The target is a nucleotidyl transferase of the AbiEii/AbiGii toxin family, from the Patescibacteria group.

Target sequence: MDLVSLLKIVKRRLDKSSISYMVSGGIAVSFWGFPRTTHDINIVIEAEEKDKNKIIKLFEKDFYISDEAVEEAIKNRFTFNVIDNKSGLKIDFWLIKRDAFGKSEFSRKIRRKMFCENIYIISPEDLILCRLIGFEETKSDRLLQDAKSILQTSKVNMDYVKNWAEKQGTLEILNKLLK

Starting binder sequence: MSEEEKILREALESLWELVLLLIMYLMFFMRMRKRTKDKKKKKKYKKLMKLVKKAQKEVQKYIKITKKELKEAQQ

Here is the predicted structure of the unmutated complex.
């Protein structure tokens, strides 16, 4: 099994269970920016504690999924992974944050045709903002380069990006990328 | 697992990553073709898309060969 086939399986199961999602991470960077390799799948979901057992049932038959990891991720708005037992390929699920940016970001997800499927994907503006926040936290050059790549290759609402970057304390970093 | 089997598994994984990269370049050139109003640039991006599709087909052939070799190494 490859990443594209895995993404299709996962997105179809999420659709069938009415769990709202959007693709983020390296696949989204390659979609909005300059294409580059990626090794795993990152999916942002909205879920509550009542959704825990539904999520586990979606994957438990053919994937490794930890009940405790899912429960903790939902409670703490964090991450859990799902591992395809046959290929060892990993999917990282992220719970959307309940703050104002998290709500805005998830509401602005975009439906696009990818891999012959209609897939929800993070907006280019919100992906830039996520990369800037991540760079501030980790100082990873990859995250900064991802943001720059999107700015160079996609048309973005700069007023929206600058407004959030100011609130998030990342406006200085953004301005350096624009020069 | 034998050394040969490990090498073939890594090669197969790398080939699948290359397929994904080629798909993303196809989508990138499609986007660039839509953005430009220059008729010459539209033709250039269409040619690049055809080249990417050809490369994707060749990589799929190598994936098939690598899968066959991996199956034989597992026997």

All structures and binding outcomes here are predictions from modeled interfaces, not measurements.

## Mutant 1: positions 21 and 24

Applied to the starting binder, L21D with M24L is predicted to be highly detrimental to binding. In the binder's first helix, Leu21 lies against target Pro35 and Arg36, and Met24 reaches target Ser30, Phe31, Pro35 and Phe115. The mutant cannot be placed reliably on the target. A charge and a shorter side chain may both suit this largely nonpolar surface poorly.

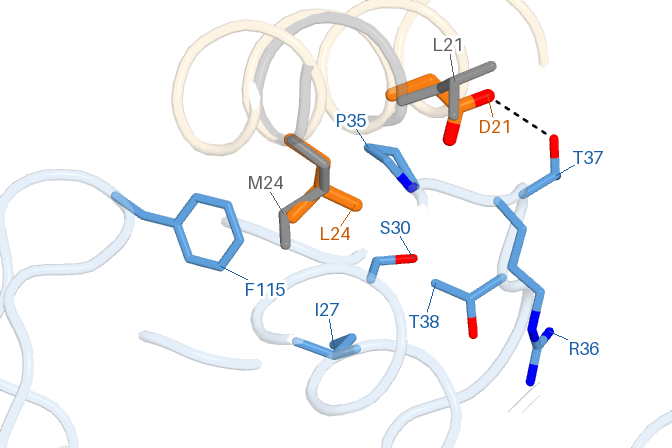
L21D and M24L near target Ser30, Pro35, Arg36 and Phe115, with old side chains gray, new ones orange and target residues blue. Only one of the repeated predictions is pictured each time, with dashes for its possible hydrogen bonds; the discussion ignores those that don't recur across predictions.

## Mutant 2: positions 20, 27 and 31

Versus the starting design, the L20I, M27P, R31M mutant is probably a much weaker binder. Binder Leu20 touches target Leu3 and Phe115, Met27 touches target Phe31 and Met114, and Arg31 hydrogen-bonds to the backbone of target Phe31 and Gly33. No dependable complex emerges. Methionine cannot replace those hydrogen bonds, and proline tends to disrupt a helix, so either could contribute.

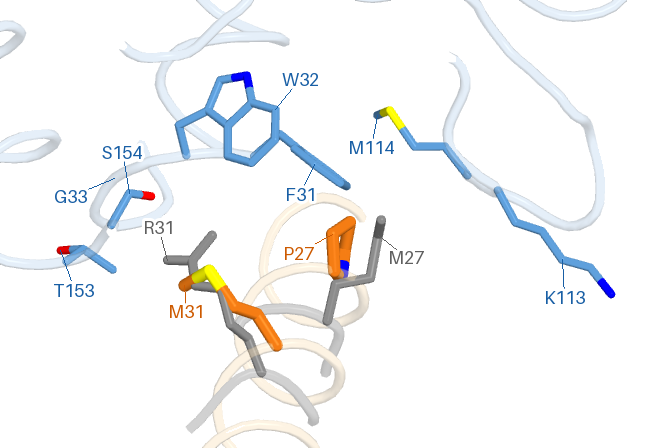
M27P and R31M beside target Phe31, Trp32, Gly33 and Met114.

## Mutant 3: positions 21, 28 and 35

With L21H, F28M and R35K, the predicted hold on the target is far looser. Binder Phe28 rests against target Phe34, Pro35 and Thr153, while Arg35 hydrogen-bonds to the backbone of target Thr153. The mutant's placement is uncertain. It gives up an aromatic ring, a guanidinium group and the nonpolar Leu21 at once, so no single loss can be blamed.

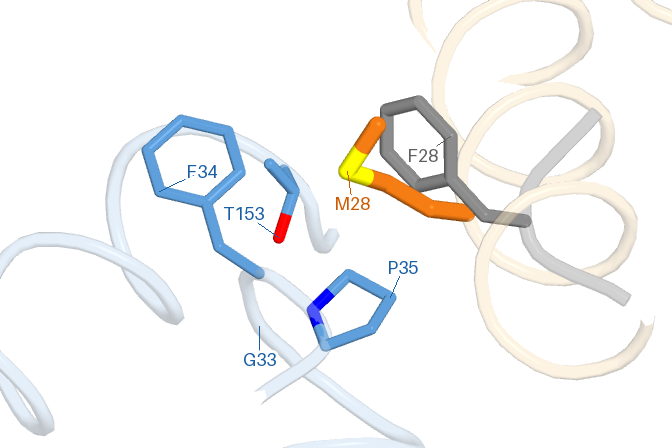
F28M beside target Phe34, Pro35 and Thr153.

## Mutant 4: positions 21 and 28

The pair L21V and F28Y is predicted to be detrimental to binding. The original side chains both contact target Pro35, and the mutant finds no convincing position. Valine has less reach than leucine and favors helices less, while tyrosine adds a hydroxyl that may lack room or a partner. Even conservative changes appear costly here.

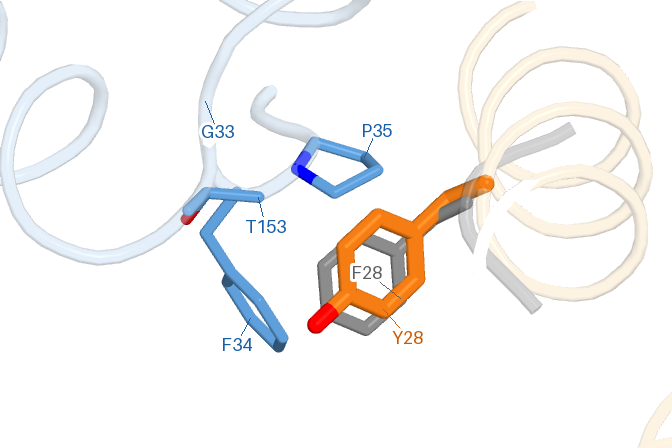
F28Y near target Gly33, Phe34, Pro35 and Thr153.

## Mutant 5: positions 16 and 27

Compared with the starting design, the W16Q, M27I mutant is probably the stronger binder. Binder Gln16 keeps tryptophan's contact with target Asp2 and adds a hydrogen bond to the backbone of target Met1. Binder Ile27 retains target Phe31 but lets go of Met114. One turn along, Arg31 gains hydrogen bonds to target Ser154 and the Thr153 backbone. These polar contacts may explain the improvement, though neither mutation is tested alone. Both are kept, and this mutant becomes the current lead.

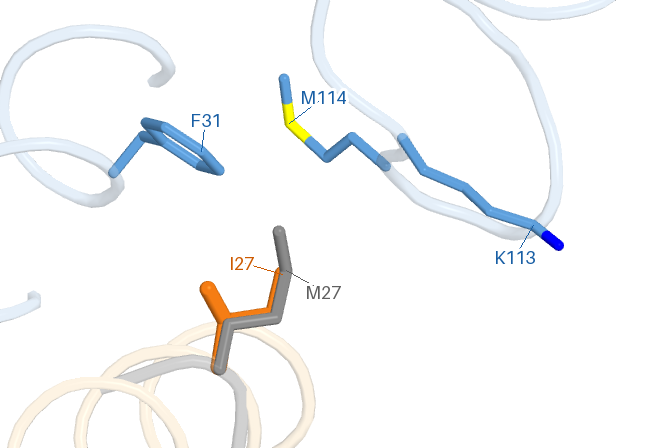
M27I beside target Phe31, Lys113 and Met114.

## Mutant 6: positions 20 and 25

Introducing L20S and Y25M gives a much looser predicted hold than that of the current lead. Binder Leu20 meets target Leu3 and Phe115, and Tyr25 leans on target Pro35. The mutant has no trustworthy modeled position. Small, polar serine probably leaves the hydrophobic patch uncovered, and losing the ring against proline may add to the cost.

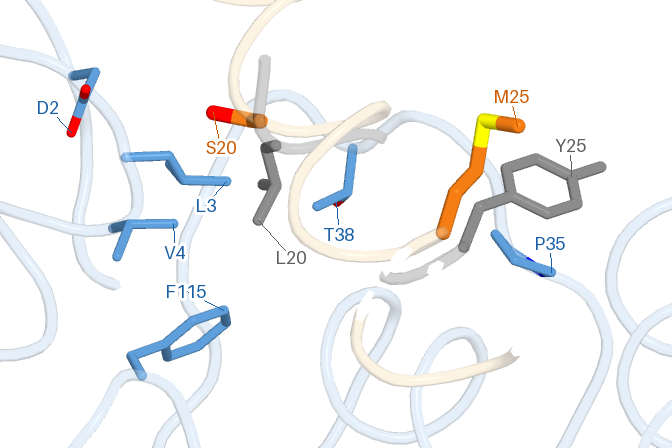
L20S and Y25M with target Leu3, Pro35 and Phe115.

## Mutant 7: positions 20 and 31

Together, L20S and R31L are predicted to be severely detrimental to binding. In the current lead, Arg31 hydrogen-bonds to target Ser154 and to the backbone of target Phe31, Trp32, Gly33 and Thr153. A leucine side chain can make none of these bonds, and the modeled complex becomes unreliable. Because L20S also appears in mutant 6, the arginine's share of the loss remains unclear.

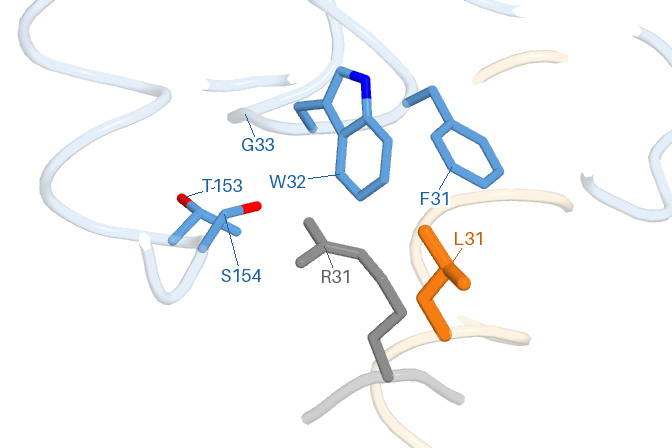
R31L among target Phe31, Trp32, Gly33, Thr153 and Ser154.

## Mutant 8: positions 16 and 25

Versus the current lead, the Q16K, Y25W mutant is probably an equally good binder. Binder Lys16 preserves the hydrogen bond to the target Met1 backbone but loses Asp2, and Trp25 lies on target Pro35 as tyrosine does. Arg31 gives up its bond to target Gly33. Position 25 seems able to accept another aromatic ring, but neither mutation is carried forward.

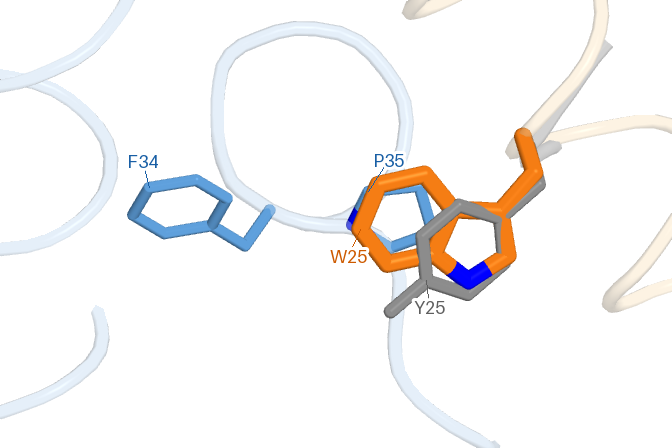
Y25W beside target Phe34 and Pro35.

## Mutant 9: positions 16 and 21

Under Q16R and L21E, the binder's hold is expected to be far looser. Gln16 normally meets target Met1 and Asp2, and Leu21 covers target Pro35 and Arg36, but the mutant's position cannot be established. Since mutant 8 tolerates a positive charge at 16, Glu21 is the likelier cause. Having Arg36 nearby apparently does not make an acid a good substitute for leucine.

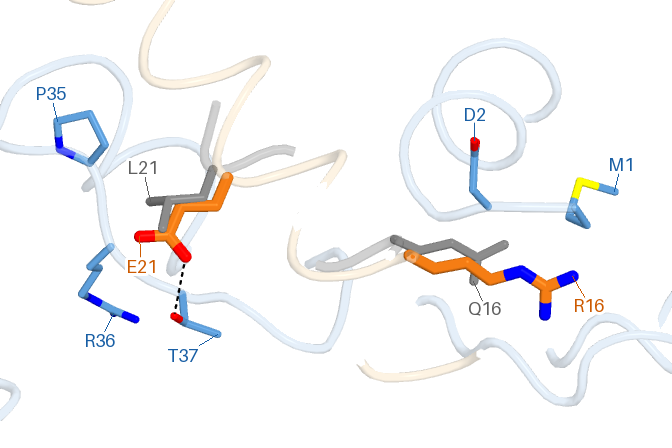
Q16R and L21E near target Met1, Asp2, Pro35 and Arg36.

## Mutant 10: positions 16, 17 and 32

Applied to the current lead, Q16K, E17D and M32K are predicted to be detrimental to binding. Binder Lys16 only grazes target Met1 and loses glutamine's hydrogen bond. Asp17, like glutamate, bonds to target His39, while Lys32 loses methionine's faint contact with target Thr153. Arg31 also sheds its bonds to the backbone of target Trp32, Gly33 and Thr153. These polar losses plausibly outweigh small packing gains at binder positions 27 and 31.

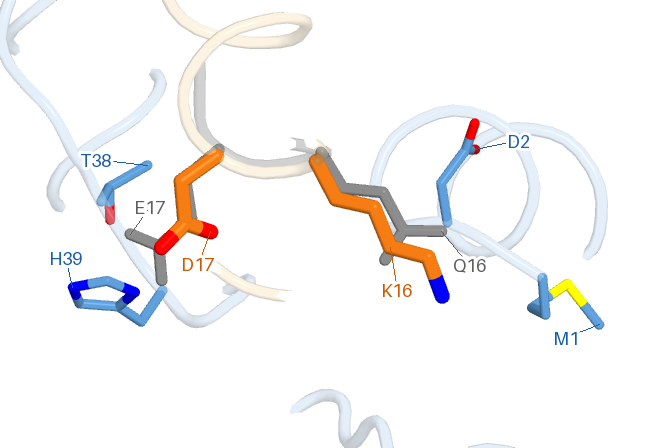
Q16K and E17D beside target Met1, Asp2 and His39.

## Mutant 11: positions 20 and 67

Against the current lead, the L20F, K67E mutant is probably the stronger binder. Phe20 keeps leucine's contacts with target Leu3 and Phe115 and extends to target Ile27, Ser30 and Thr37. Neighboring Leu21 shifts from target Pro35 to Thr37. Position 67, in the second helix, has no lasting target contact as either residue, so fuller packing by the ring is the likelier explanation. Both mutations enter the current lead.

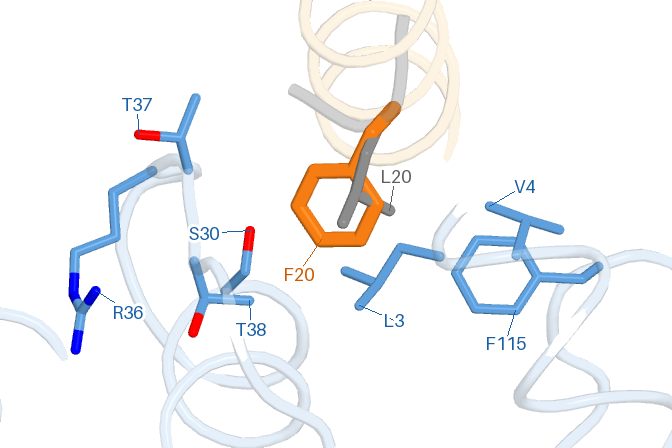
L20F among target Leu3, Ser30, Thr37 and Phe115.

## Mutant 12: positions 17, 24 and 58

With E17D, M24F and E58P, the predicted hold is tighter. Glu17 now only brushes target His39, whereas Asp17 hydrogen-bonds to it and touches Thr37. Phe24 keeps methionine's partners and adds target Ile27. Position 58, in the second helix, stays clear of the target, so contacts reveal nothing about the proline's effect.

Nearby, Phe20 trades target Phe115 for Arg36, Leu21 regains target Pro35, Ile23 reaches target Val4, and Gln16 leaves target Asp2. The second ring and shorter acid may seat the helix more snugly, though their effects are not separated. All three mutations join the current lead.

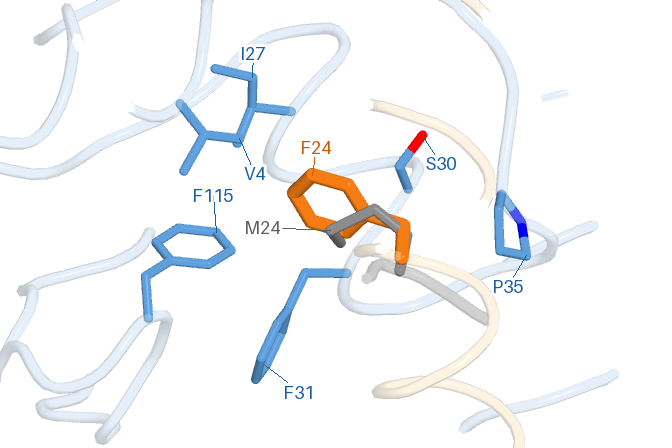
M24F among target Ile27, Ser30, Phe31, Pro35 and Phe115.

## Mutant 13: positions 17 and 20

The combination D17L and F20L is predicted to be detrimental to binding. Binder Leu17 touches target His39 but cannot hydrogen-bond to it. Leu20 reaches just target Phe115, whereas phenylalanine spans Leu3, Ile27, Ser30 and Arg36 through Thr38. Leu21 and Ile23 also lose target Thr37 and Val4, respectively. Hydrophobicity alone seems insufficient without the right size or polar partner.

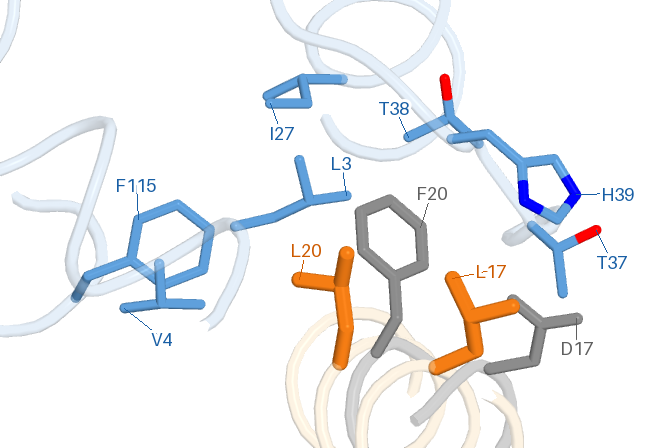
D17L and F20L near target Leu3, Ile27, Thr37, His39 and Phe115.

## Mutant 14: positions 13, 19 and 23

Relative to the current lead, the E13Q, V19N, I23A mutant probably binds about equally well. Binder Gln13 gains a glancing contact with target His39, and Asn19 is as marginal at target Asp2 as valine. Ala23 loses target Val4 and scarcely reaches Phe115. These positions appear to be a forgiving edge of the interface. The mutations are not retained.

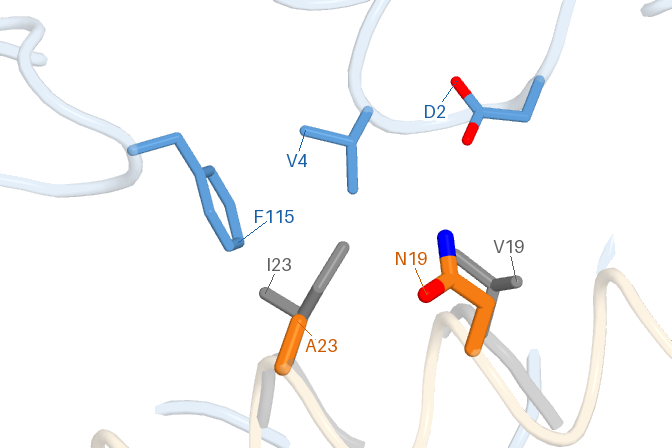
V19N and I23A beside target Asp2, Val4 and Phe115.

## Mutant 15: positions 17, 20 and 35

After D17E, F20L and R35Q, the modeled hold is looser. Binder Glu17 keeps the hydrogen bond to target His39 but loses Thr37. Gln35 still bonds to the target Thr153 backbone, without arginine's packing against Thr153 and Ser154. Leu20 contacts only target Leu3 and Phe115. Binding is predicted to fall even with these hydrogen bonds intact, which again suggests that the ring at 20 matters.

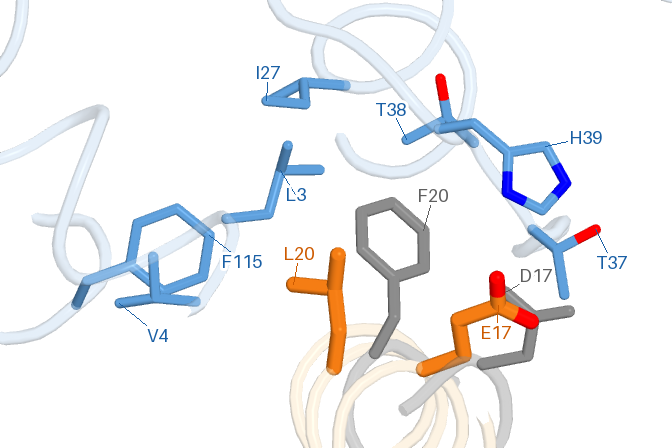
D17E and F20L near target Leu3, Thr37, His39 and Phe115.

## Mutant 16: positions 17, 24 and 28

Applied together, D17N, F24W and F28E are predicted to be strongly detrimental to binding, and no credible complex is obtained. Asn17 removes the charge beside target His39. Tryptophan may be too large for the space Phe24 fills between target Ile27, Phe31 and Pro35. Glu28 substitutes a charge for the ring against target Phe34 and Pro35. Any of these could contribute.

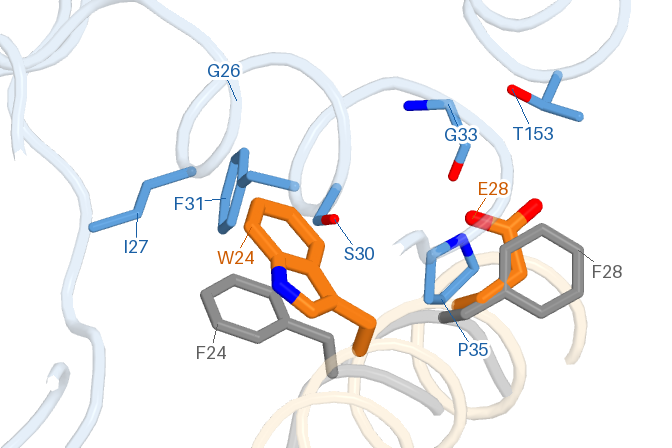
F24W and F28E, laid onto the earlier design's pose, near target Ile27, Phe31, Pro35 and Thr153.

## Mutant 17: positions 17, 25 and 28

Versus the current lead, the D17E, Y25R, F28M mutant is probably a far weaker binder. Binder Glu17 touches target Thr37 but loses the His39 hydrogen bond. Arg25 maintains contact with target Pro35, while Met28 keeps target Phe34 and loses Pro35 and Thr153. Phe20 also slips from target Arg36 and Thr38. Flexible chains may cover this target loop less well than flat rings do.

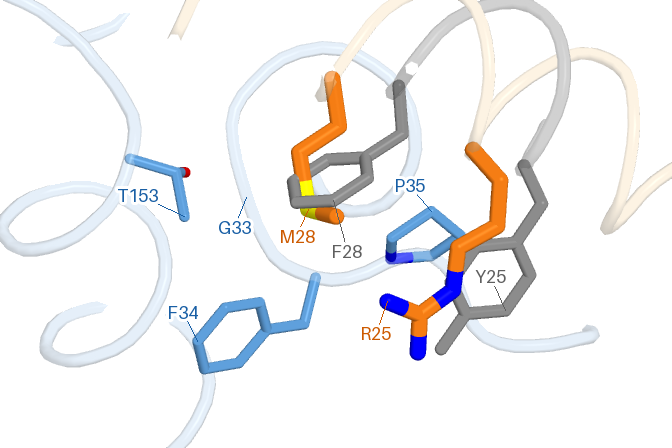
Y25R and F28M beside target Phe34, Pro35 and Thr153.

## Mutant 18: positions 17, 23 and 60

With D17T, I23A and Q60N, the expected hold is looser. Binder Thr17 keeps target Thr37 but no longer bonds to His39. Ala23 keeps target Phe115 and loses Val4, and Asn60, in the second helix, drops a marginal contact with target Asp2. Leu21 also leaves target Pro35. Since mutant 14 tolerates I23A, losing Asp17 is the likeliest cause, despite a renewed bond from Gln16 to target Met1.

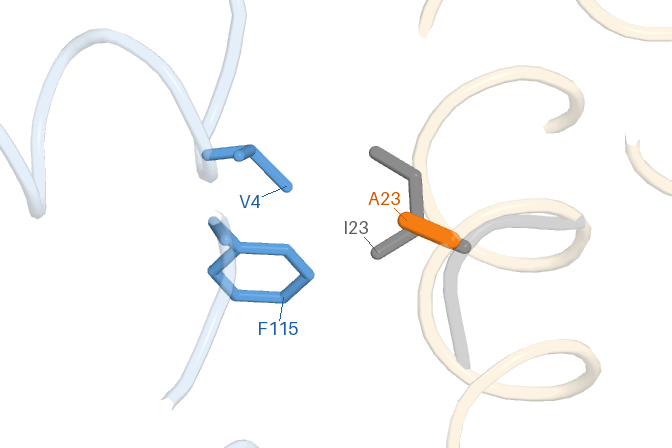
I23A beside target Val4 and Phe115.

## The resulting design

The best design overall is mutant 12, which carries W16Q, E17D, L20F, M24F, M27I, E58P and K67E. Its interface is modeled with confidence, and it is predicted to bind far better than the starting design.

Final binder sequence: MSEEEKILREALESLQDLVFLLIFYLIFFMRMRKRTKDKKKKKKYKKLMKLVKKAQKPVQKYIKITEKELKEAQQ

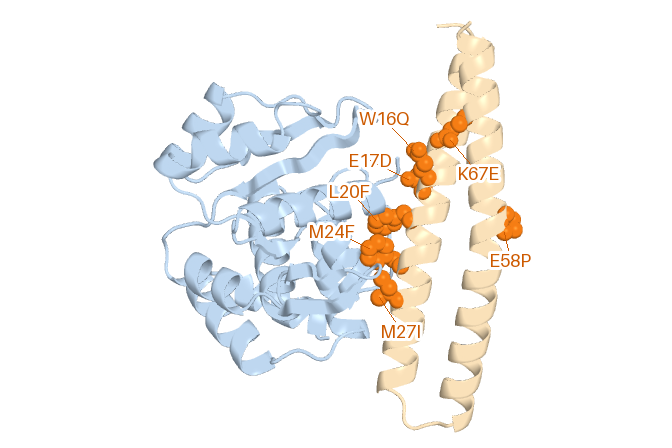
The final complex, with the target pale blue, the binder pale orange and side chains that differ from the start shown as orange spheres.

## What the target favors

The predictions favor one helix presenting a broad nonpolar face. Phenylalanines at binder positions 20 and 24 cover the surface around target Leu3, Ile27, Ser30, Phe31 and Phe115. Leu21, Phe28 and an aromatic residue at 25 gather around target Pro35, and binder Ile27 meets target Phe31.

Polar contacts flank this face. The models favor aspartate at binder position 17 for target His39, arginine at 31 for the target backbone at Phe31 through Gly33 and for Thr153 and Ser154, and arginine at 35 for target Thr153. Binder positions 13, 19 and 23 appear more permissive, and Pro58 and Glu67 have no evident interface role.

The predictions disfavor smaller residues at 20, replacing Leu21, Phe28 or Arg31, and putting acids into the nonpolar face. Proline at 27 and tryptophan at 24 are also suspect. Because every mutant combines mutations, these preferences remain inferences, strongest where several mutants agree.